Reading a minibinder's interface with YmgD, edit by edit

The target is the YmgD protein from Roseobacteraceae, possibly just one domain of it, and the binder is a 69-residue helical minibinder.

Target sequence: MHNIIKIAAVAAVALTASSASAQMDAEMSRILDAAMPYMHHSCESVLANYGEDENQVAEIVRLMVAVSLFNREYNIEAMFPDETERATLKDKFTAALEEKCEADPNTLLAGAVDAAVEDAVH

Starting binder: EEEEERYESLYEAAEEALERLVELARERGVEPSEEIIERMKRRLIITAFFKGRAPTDEDIEAVYRAVIQ

Structure prediction before any mutation:
């Protein structure tokens, strides 16, 4: 049985930024535009508003992860080329996000996601 | 709602930081295009929401380097 918070998808980063910084910034703009309607939600409020749709919550978290990775200029496939390493990364991210949201359910989900990305990568 | 006030406050802080960033660029001899201003704004919004606070002068300098340099 999956916890909604545990559905966070790190694997979305398989879409690599392929070249120039102008292309990367344009992609970040598109991802941020998609994420902006959700940026005001806390961990608790995203579940209150979208919790009946597991796929929607997972997509919201995926968008926020994408913003975090592009902002930090992380390329997960390059940093963790082994599939086992990426599976471990997903588990670490999920645990970190869950911990942060349980510690303060009113924290901004986007901030918790960004912090969990950093924790998982290191 | 409490979340709407937080959103508005952080968004306003990012817009104020954008004004300071544009002024910084002009002081350094750069007139940012509309596209550059939008990129600056989006990076400042990201900063404000990820950190849960107004962008600092250090944050503004980092965005300048990312967008202009």
């Amino acid at each position: 049985m999956h916890n909604i918070i545990k559905i966070a998808a790190v694997a979305a980063v398989a879409l690599t930024a392929s070249s120039a910084s102008a292309q990367m910034d344009a992609e970040m703009s598109r991802i941020l535009d998609a994420a902006m309607p959700y940026m005001h939600h806390s961990c608790e409020s995203v579940l209150a508003n979208y919790g009946e749709d597991e796929n929607q919550v997972a997509e919201i978290v995926r968008l926020m992860v994408a913003v975090s990775l592009f902002n930090r200029e992380y390329n997960i496939e390059a940093m963790f080329p082994d599939e086992t390493e990426r599976a471990t990364l997903k588990d670490k991210f999920t645990a970190a996000l869950e911990e942060k949201c349980e510690a303060d359910p009113n924290t901004l989900l986007a901030g918790a996601v960004d912090a969990a990305v950093e924790d998982a990568v290191h | 709602e409490e979340e709407e006030e937080r959103y508005e406050s952080l968004y306003e802080a990012a817009e104020e930081a954008l004004e300071r960033l544009v002024e910084l660029a002009r002081e350094r001899g750069v007139e940012p295009s509309e596209e550059i201003i939008e990129r600056m704004k989006r990076r400042l919004i990201i900063t404000a929401f990820f950190k849960g606070r107004a962008p600092t002068d250090e944050d503004i300098e980092a965005v300048y380097r990312a967008v202009i340099q």

The site is mostly helical. It offers hydrophobic side chains (M28, L32, M36, M39, V67), acidic ones (D25, D33, D114) and loops carrying H40 and L108. The binder meets it with helices 1 and 2.

All structures and outcomes here are computed predictions, with nothing measured. Each candidate is built on the best design so far, the parent, and compared with it. Edits are always to the binder.

1. Y7L. Binder Y7, in helix 1, rests against target M36 and H40. This variant is a drop, predicted to bind worse than the parent. It has no reliable docked structure, so there are no new contacts to read. Branched leucine may fit this spot less well than the flat ring does.

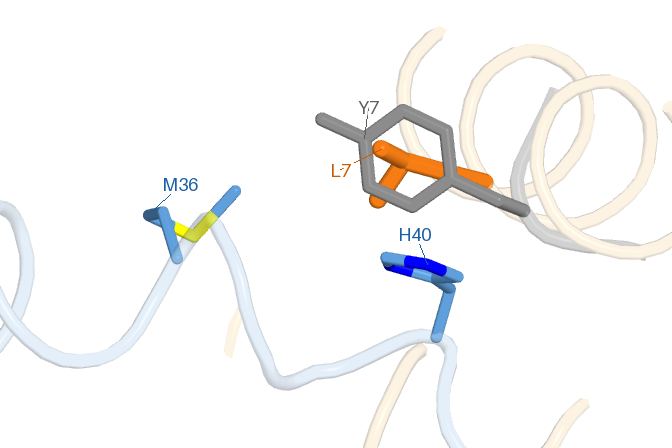
Y7L beside target M36 and H40, with the old side chain gray, the new one orange and target residues blue, as in all the close-ups. Throughout, dashed lines are the polar contacts of just the one model drawn; only those that persist from model to model count as bonds in the text.

2. T47P. Binder T47 lies in helix 2 and has no consistent contact with the target. The variant's predicted affinity is far lower than the parent's, and its placement is uncertain. Proline lacks the backbone NH that a helix needs, so it probably distorts the segment carrying the binder's I46, F49 and F50.

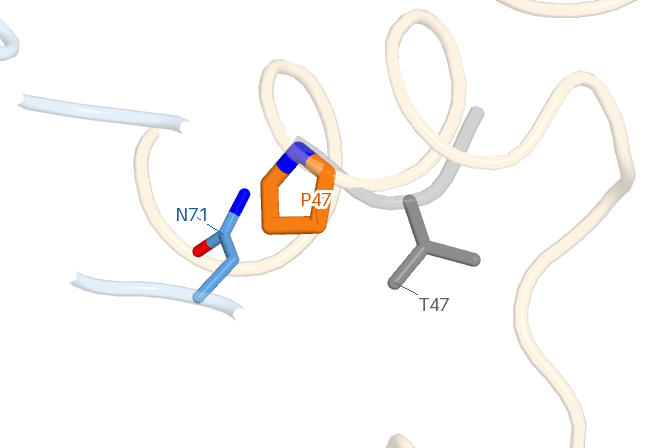
T47P near target N71.

3. I46V/F50R. Both sit in helix 2, where I46 touches target M28, L32, V67 and N71, and F50 touches M39, V67, S68, A110 and D114. The prediction classes this pair as strongly affinity-reducing, with no dependable binding geometry. Valine shortens one hydrophobic contact and arginine puts a charge into another. Either could be responsible.

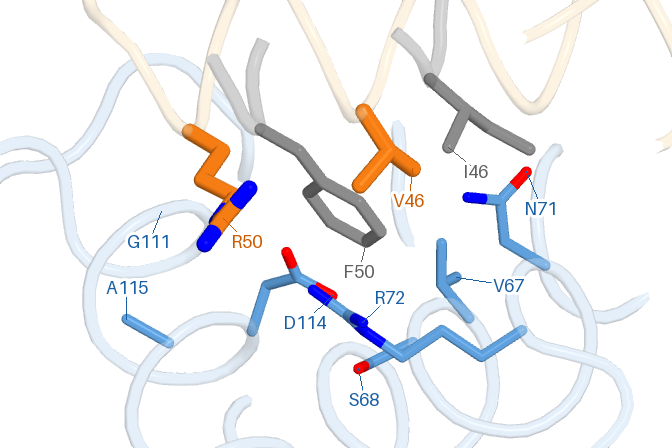
I46V/F50R with target residues including V67, S68, N71 and D114.

4. E4L/R43A. E4 in helix 1 makes no regular target contact, while R43 in helix 2 grazes target N71. Binding-wise, the variant is predicted to be impaired, and it finds no convincing position on the target. The slim original contacts don't explain that, and the two edits can't be separated.

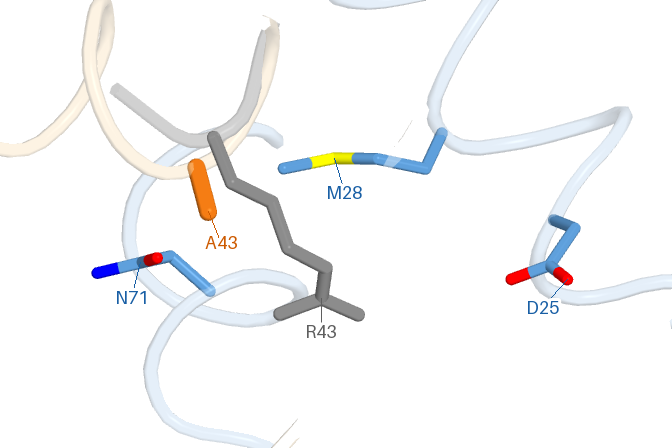
R43A with target D25, M28 and N71.

5. R6E/R65E. R6 in helix 1 lies against target L108, and R65 in helix 3 is not a steady part of the interface. According to the prediction, this variant binds worse than the parent. E6 only brushes L108, and E65 makes no lasting contact. Arginine's longer chain may cover the leucine better, though two charge reversals also make the binder more negative toward a site with several aspartates.

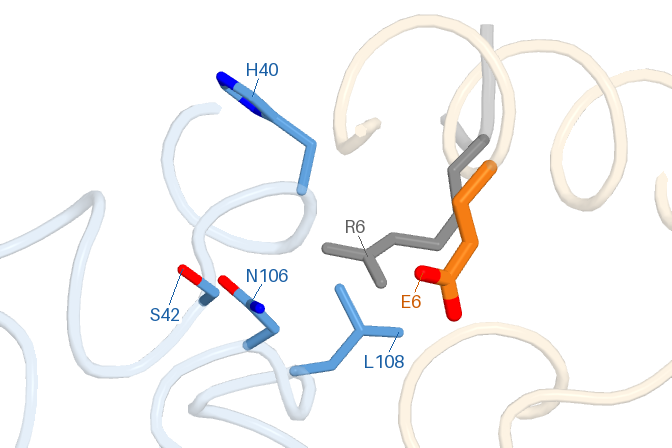
R6E with target H40, S42, N106 and L108.

6. L10F/F49R. L10 in helix 1 just reaches target L108, and F49 in helix 2 leans on M39. This one is a drop, with far weaker predicted binding and no trustworthy complex. A ring at position 10 might crowd the interface, or a charge at 49 might sit badly against methionine.

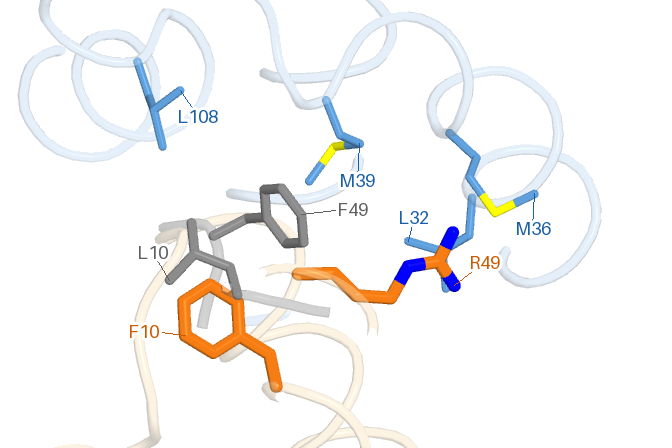
L10F/F49R with target L32, M36, M39 and L108.

7. Y7P/G52D. Y7 touches target M36 and H40, while G52, in a binder loop, grazes L108. Predicted affinity is about the same as the parent's, so the parent stays. P7 keeps H40 but loses M36, and D52 settles against L108. Binder I46 picks up M36 and M39 while losing N71, F49 gains H40, and E3 loses its hydrogen bond to S45. Gains and losses may cancel. Evidently the model can do without a ring at 7 in this combination.

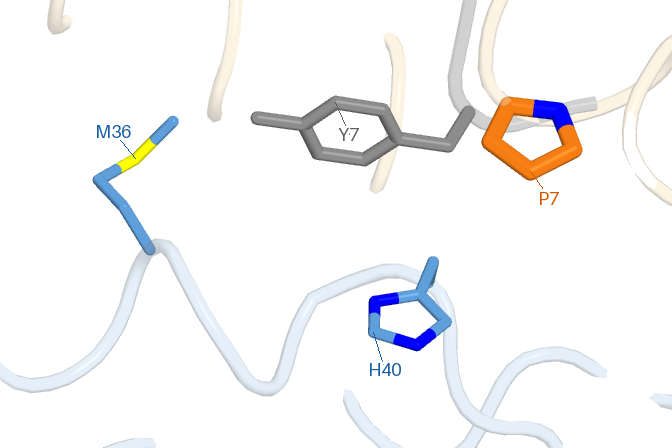
Y7P with target M36 and H40.

8. Y7F/R42K. Y7 again starts on target M36 and H40, and R42 in helix 2 lies across S29 and L32. The computed classification is affinity-enhancing, and this becomes the parent. F7 stays on H40. K42 keeps arginine's packing and adds a hydrogen bond to S29 and a salt bridge to D33. Lysine seems to place its charge better between those partners, but removing the tyrosine hydroxyl may contribute too.

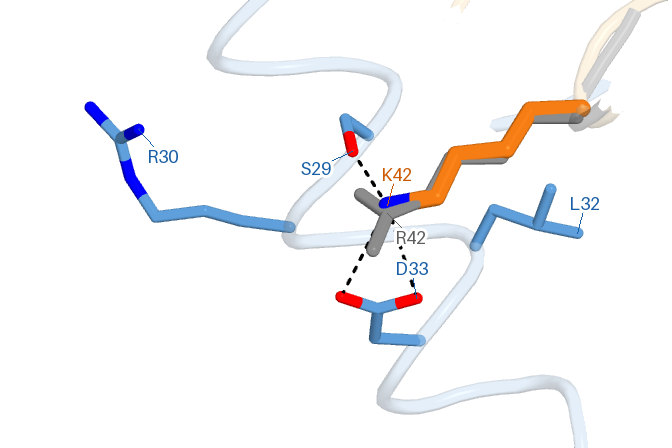
R42K with target S29, R30, L32 and D33.

9. E3D/F50T. E3, near the start of helix 1, hydrogen-bonds to target S42 and S45. F50 in this parent touches V67, S68, A110 and D114. Modelled binding is impaired. D3 retains only the S45 bond, and T50 reaches only D114. Both shorter side chains give up contacts, so this pair alone can't tell us which matters.

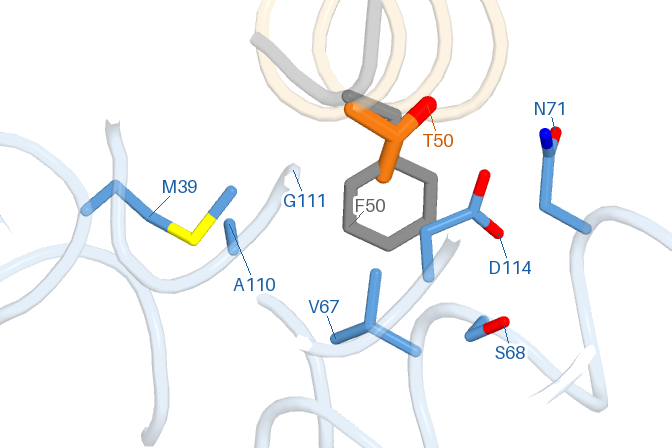
F50T with target residues including V67, S68, A110 and D114.

10. F50T. This time the only edit is to the ring that spans target V67, S68, A110 and D114. The prediction has it binding worse than the parent. Threonine holds on to D114 alone, probably being too small to fill the space. Binder K42 also loses its salt bridge to D33, and R43 switches from D25 to E73, suggesting that the effect spreads along helix 2.

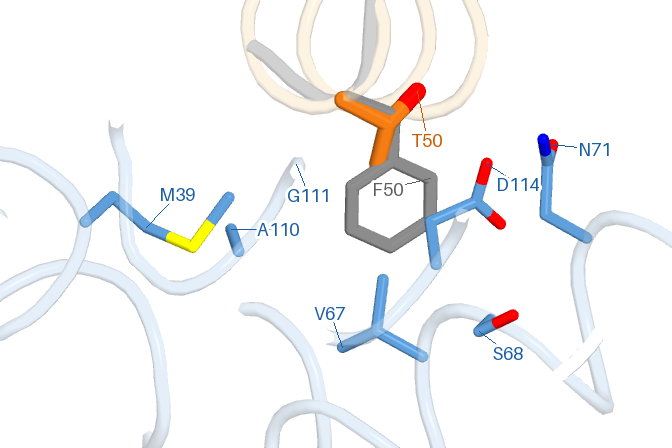
F50T with nearby target residues including M39, V67, A110 and D114.

11. E3D/D57E. E3 bonds to target S42 and S45, whereas D57 in helix 3 has no stable target partner. The variant is a drop, expected to bind worse. D3 keeps S45 and loses S42, and E57 stays out of steady contact. The lost bond is a tempting explanation, but an indirect effect of D57E is also possible.

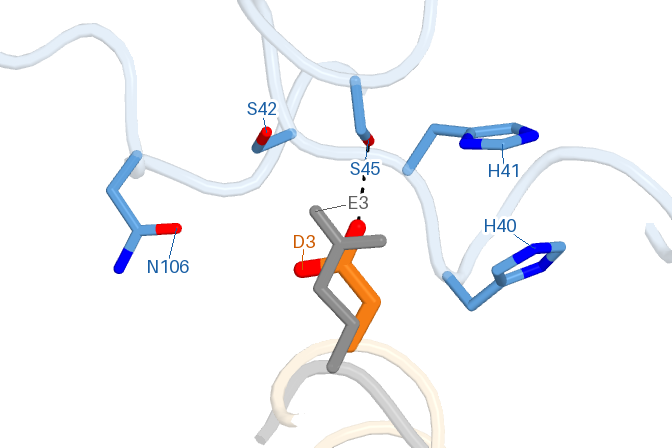
E3D with target H40, H41, S42, S45 and N106.

12. S9R/Y11M. Both are in helix 1, where S9 has no consistent target contact and Y11 rests on M36. Predicted affinity is higher than the parent's, and both edits are carried forward. R9 has no steady partner, M11 touches M36 only lightly, and binder F49 gains L108. Flexible methionine may let the helices seat better, or arginine may favor the helix more than serine does. The contacts don't settle it.

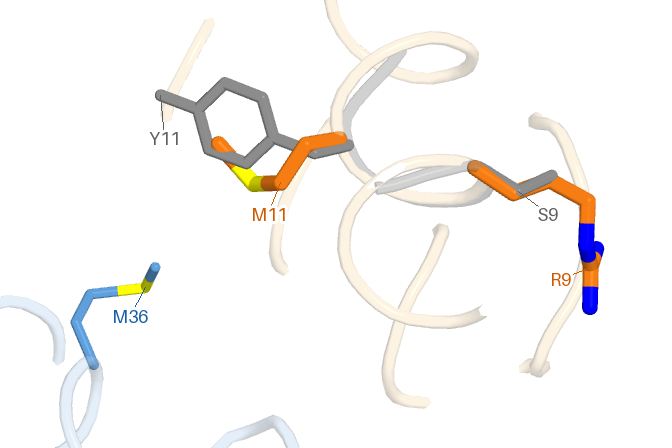
S9R/Y11M with target M36.

13. F49T. Binder F49 now touches both M39 and L108 of the target. The edit is predicted to be about affinity-neutral and is not kept. T49 holds M39 but loses L108, while binder F7 gains M39. That may compensate, and position 49 appears more tolerant of a small side chain than position 50.

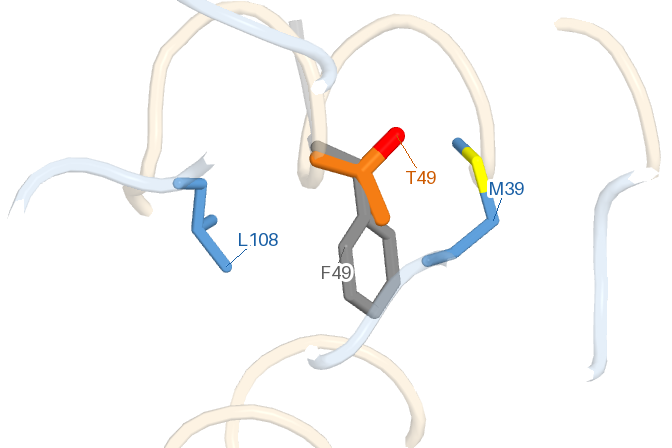
F49T with target M39 and L108.

14. L10A/A66V. L10 skims target L108, and A66 in helix 3 has no regular target contact. Predicted binding is severely impaired, with no reliable docking. Such marginal contacts don't account for it. Shrinking one residue and enlarging another might disturb the binder's own packing.

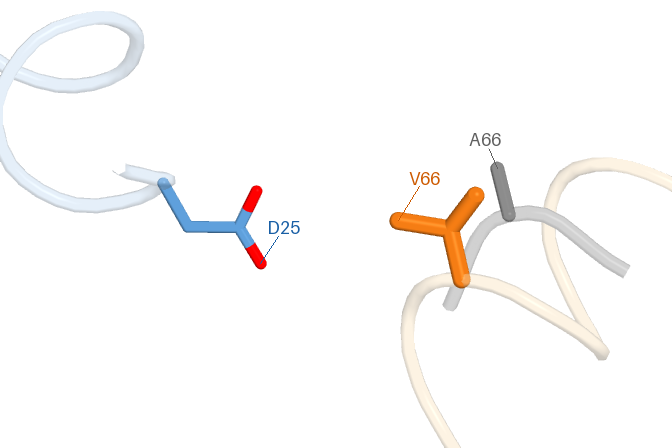
A66V with target D25.

15. E3D. In this parent, E3 hydrogen-bonds to target S42, including its backbone, and to S45. According to the prediction, the variant binds better, and it becomes the parent. D3 gives up S42, keeps S45 and packs against H40, so the shorter side chain may fit this loop more snugly. Candidates 9 and 11 also lose the S42 bond, which suggests their setbacks come from the accompanying edits or the earlier parent.

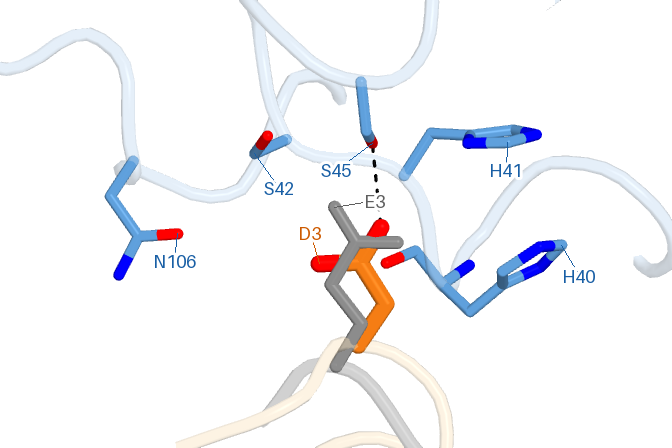
E3D beside target residues including H40, S42 and S45.

16. K41L/F50T. K41 in helix 2 has no steady target partner, while F50 still covers V67, S68, A110 and D114. This is a drop, predicted to bind far worse. L41 adds no lasting contact, and T50 retains only D114. Given candidate 10, the missing ring is the likelier cause.

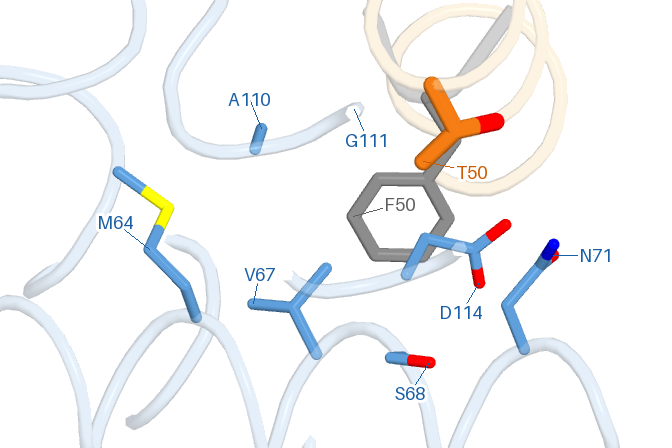
F50T with target residues including M64, V67, S68 and D114.

17. F50T. The ring against target V67, S68, A110 and D114 is replaced on its own, now in the updated parent. Computed affinity is far lower. Again only the D114 contact survives. This edit is enough for a large predicted loss without K41L, and the parent's accumulated edits don't make up for it.

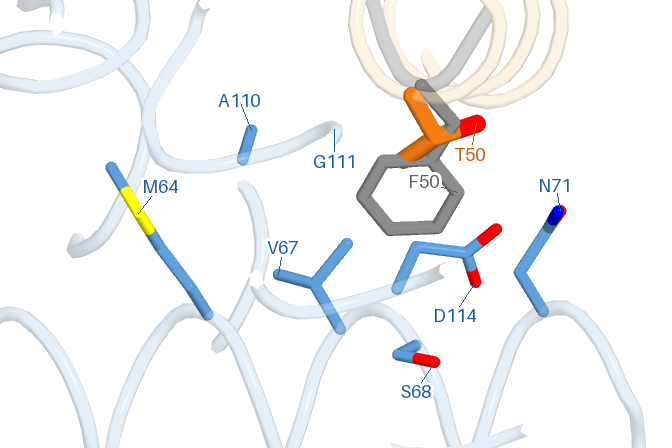
F50T with surrounding target residues including V67, A110, G111 and D114.

18. T47I/F50T. T47 makes no consistent target contact, and F50 sits on V67, S68, A110 and D114. The prediction classes the pair as strongly affinity-reducing. I47 merely brushes N71, T50 touches only D114, and binder R43 loses M28. Extra hydrophobic bulk a helical turn away apparently can't stand in for the ring.

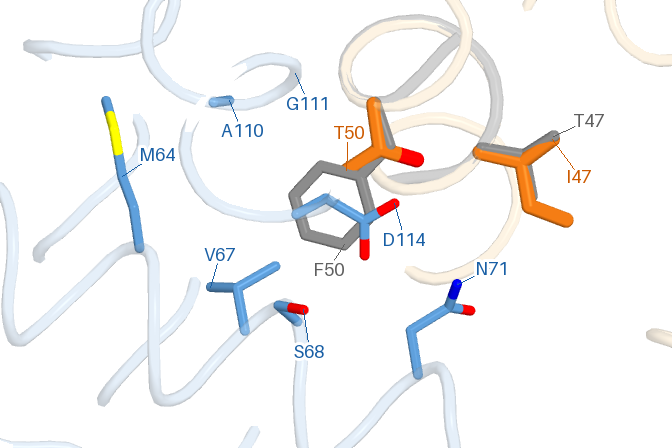
T47I/F50T with target residues including V67, S68, N71 and D114.

The best design overall is candidate 15, which carries E3D/Y7F/S9R/Y11M/R42K. It has a confidently modelled interface and is predicted to bind far better than the starting binder.

Final binder: EEDEERFERLMEAAEEALERLVELARERGVEPSEEIIERMKKRLIITAFFKGRAPTDEDIEAVYRAVIQ

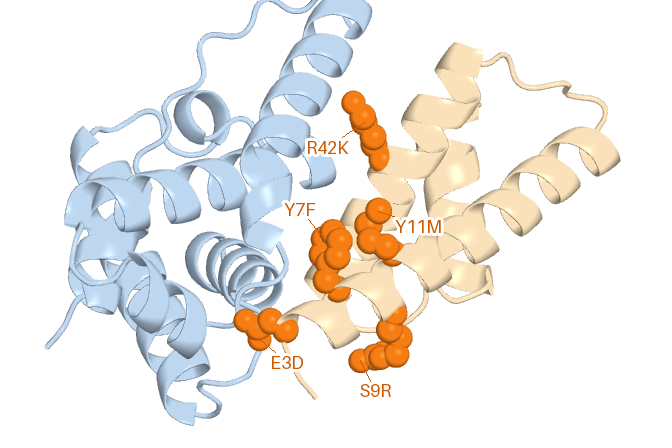
The whole final complex, with the target pale blue, the binder pale orange and side chains that differ from the start shown as orange spheres.

So what does YmgD want from a binder? The predictions favor a hydrophobic face on helix 2. The clearest case is a large side chain at binder position 50, with phenylalanine against target V67, S68, A110 and D114. Binder I46 covers M28, L32, V67 and N71, and I45 covers M36, though neither is tested alone. Position 49 meets M39 and accepts either phenylalanine or threonine.

Around that face, the favored design sets positive side chains against target acids, with binder K42 reaching D33 and S29, and R39 pairing with D25. On helix 1, it has a short acidic D3 at target H40 and S45, a long R6 along L108 and the N106 backbone, F7 over M36, M39 and H40, and M11 on M36. Of the retained edits, only E3D shows its predicted benefit in isolation.

The predictions argue against threonine at 50, proline at 47 and leucine at 7. Arginine at 49 or 50, glutamate at 6 and resizing L10 also deserve caution, although each fares poorly only in a paired edit.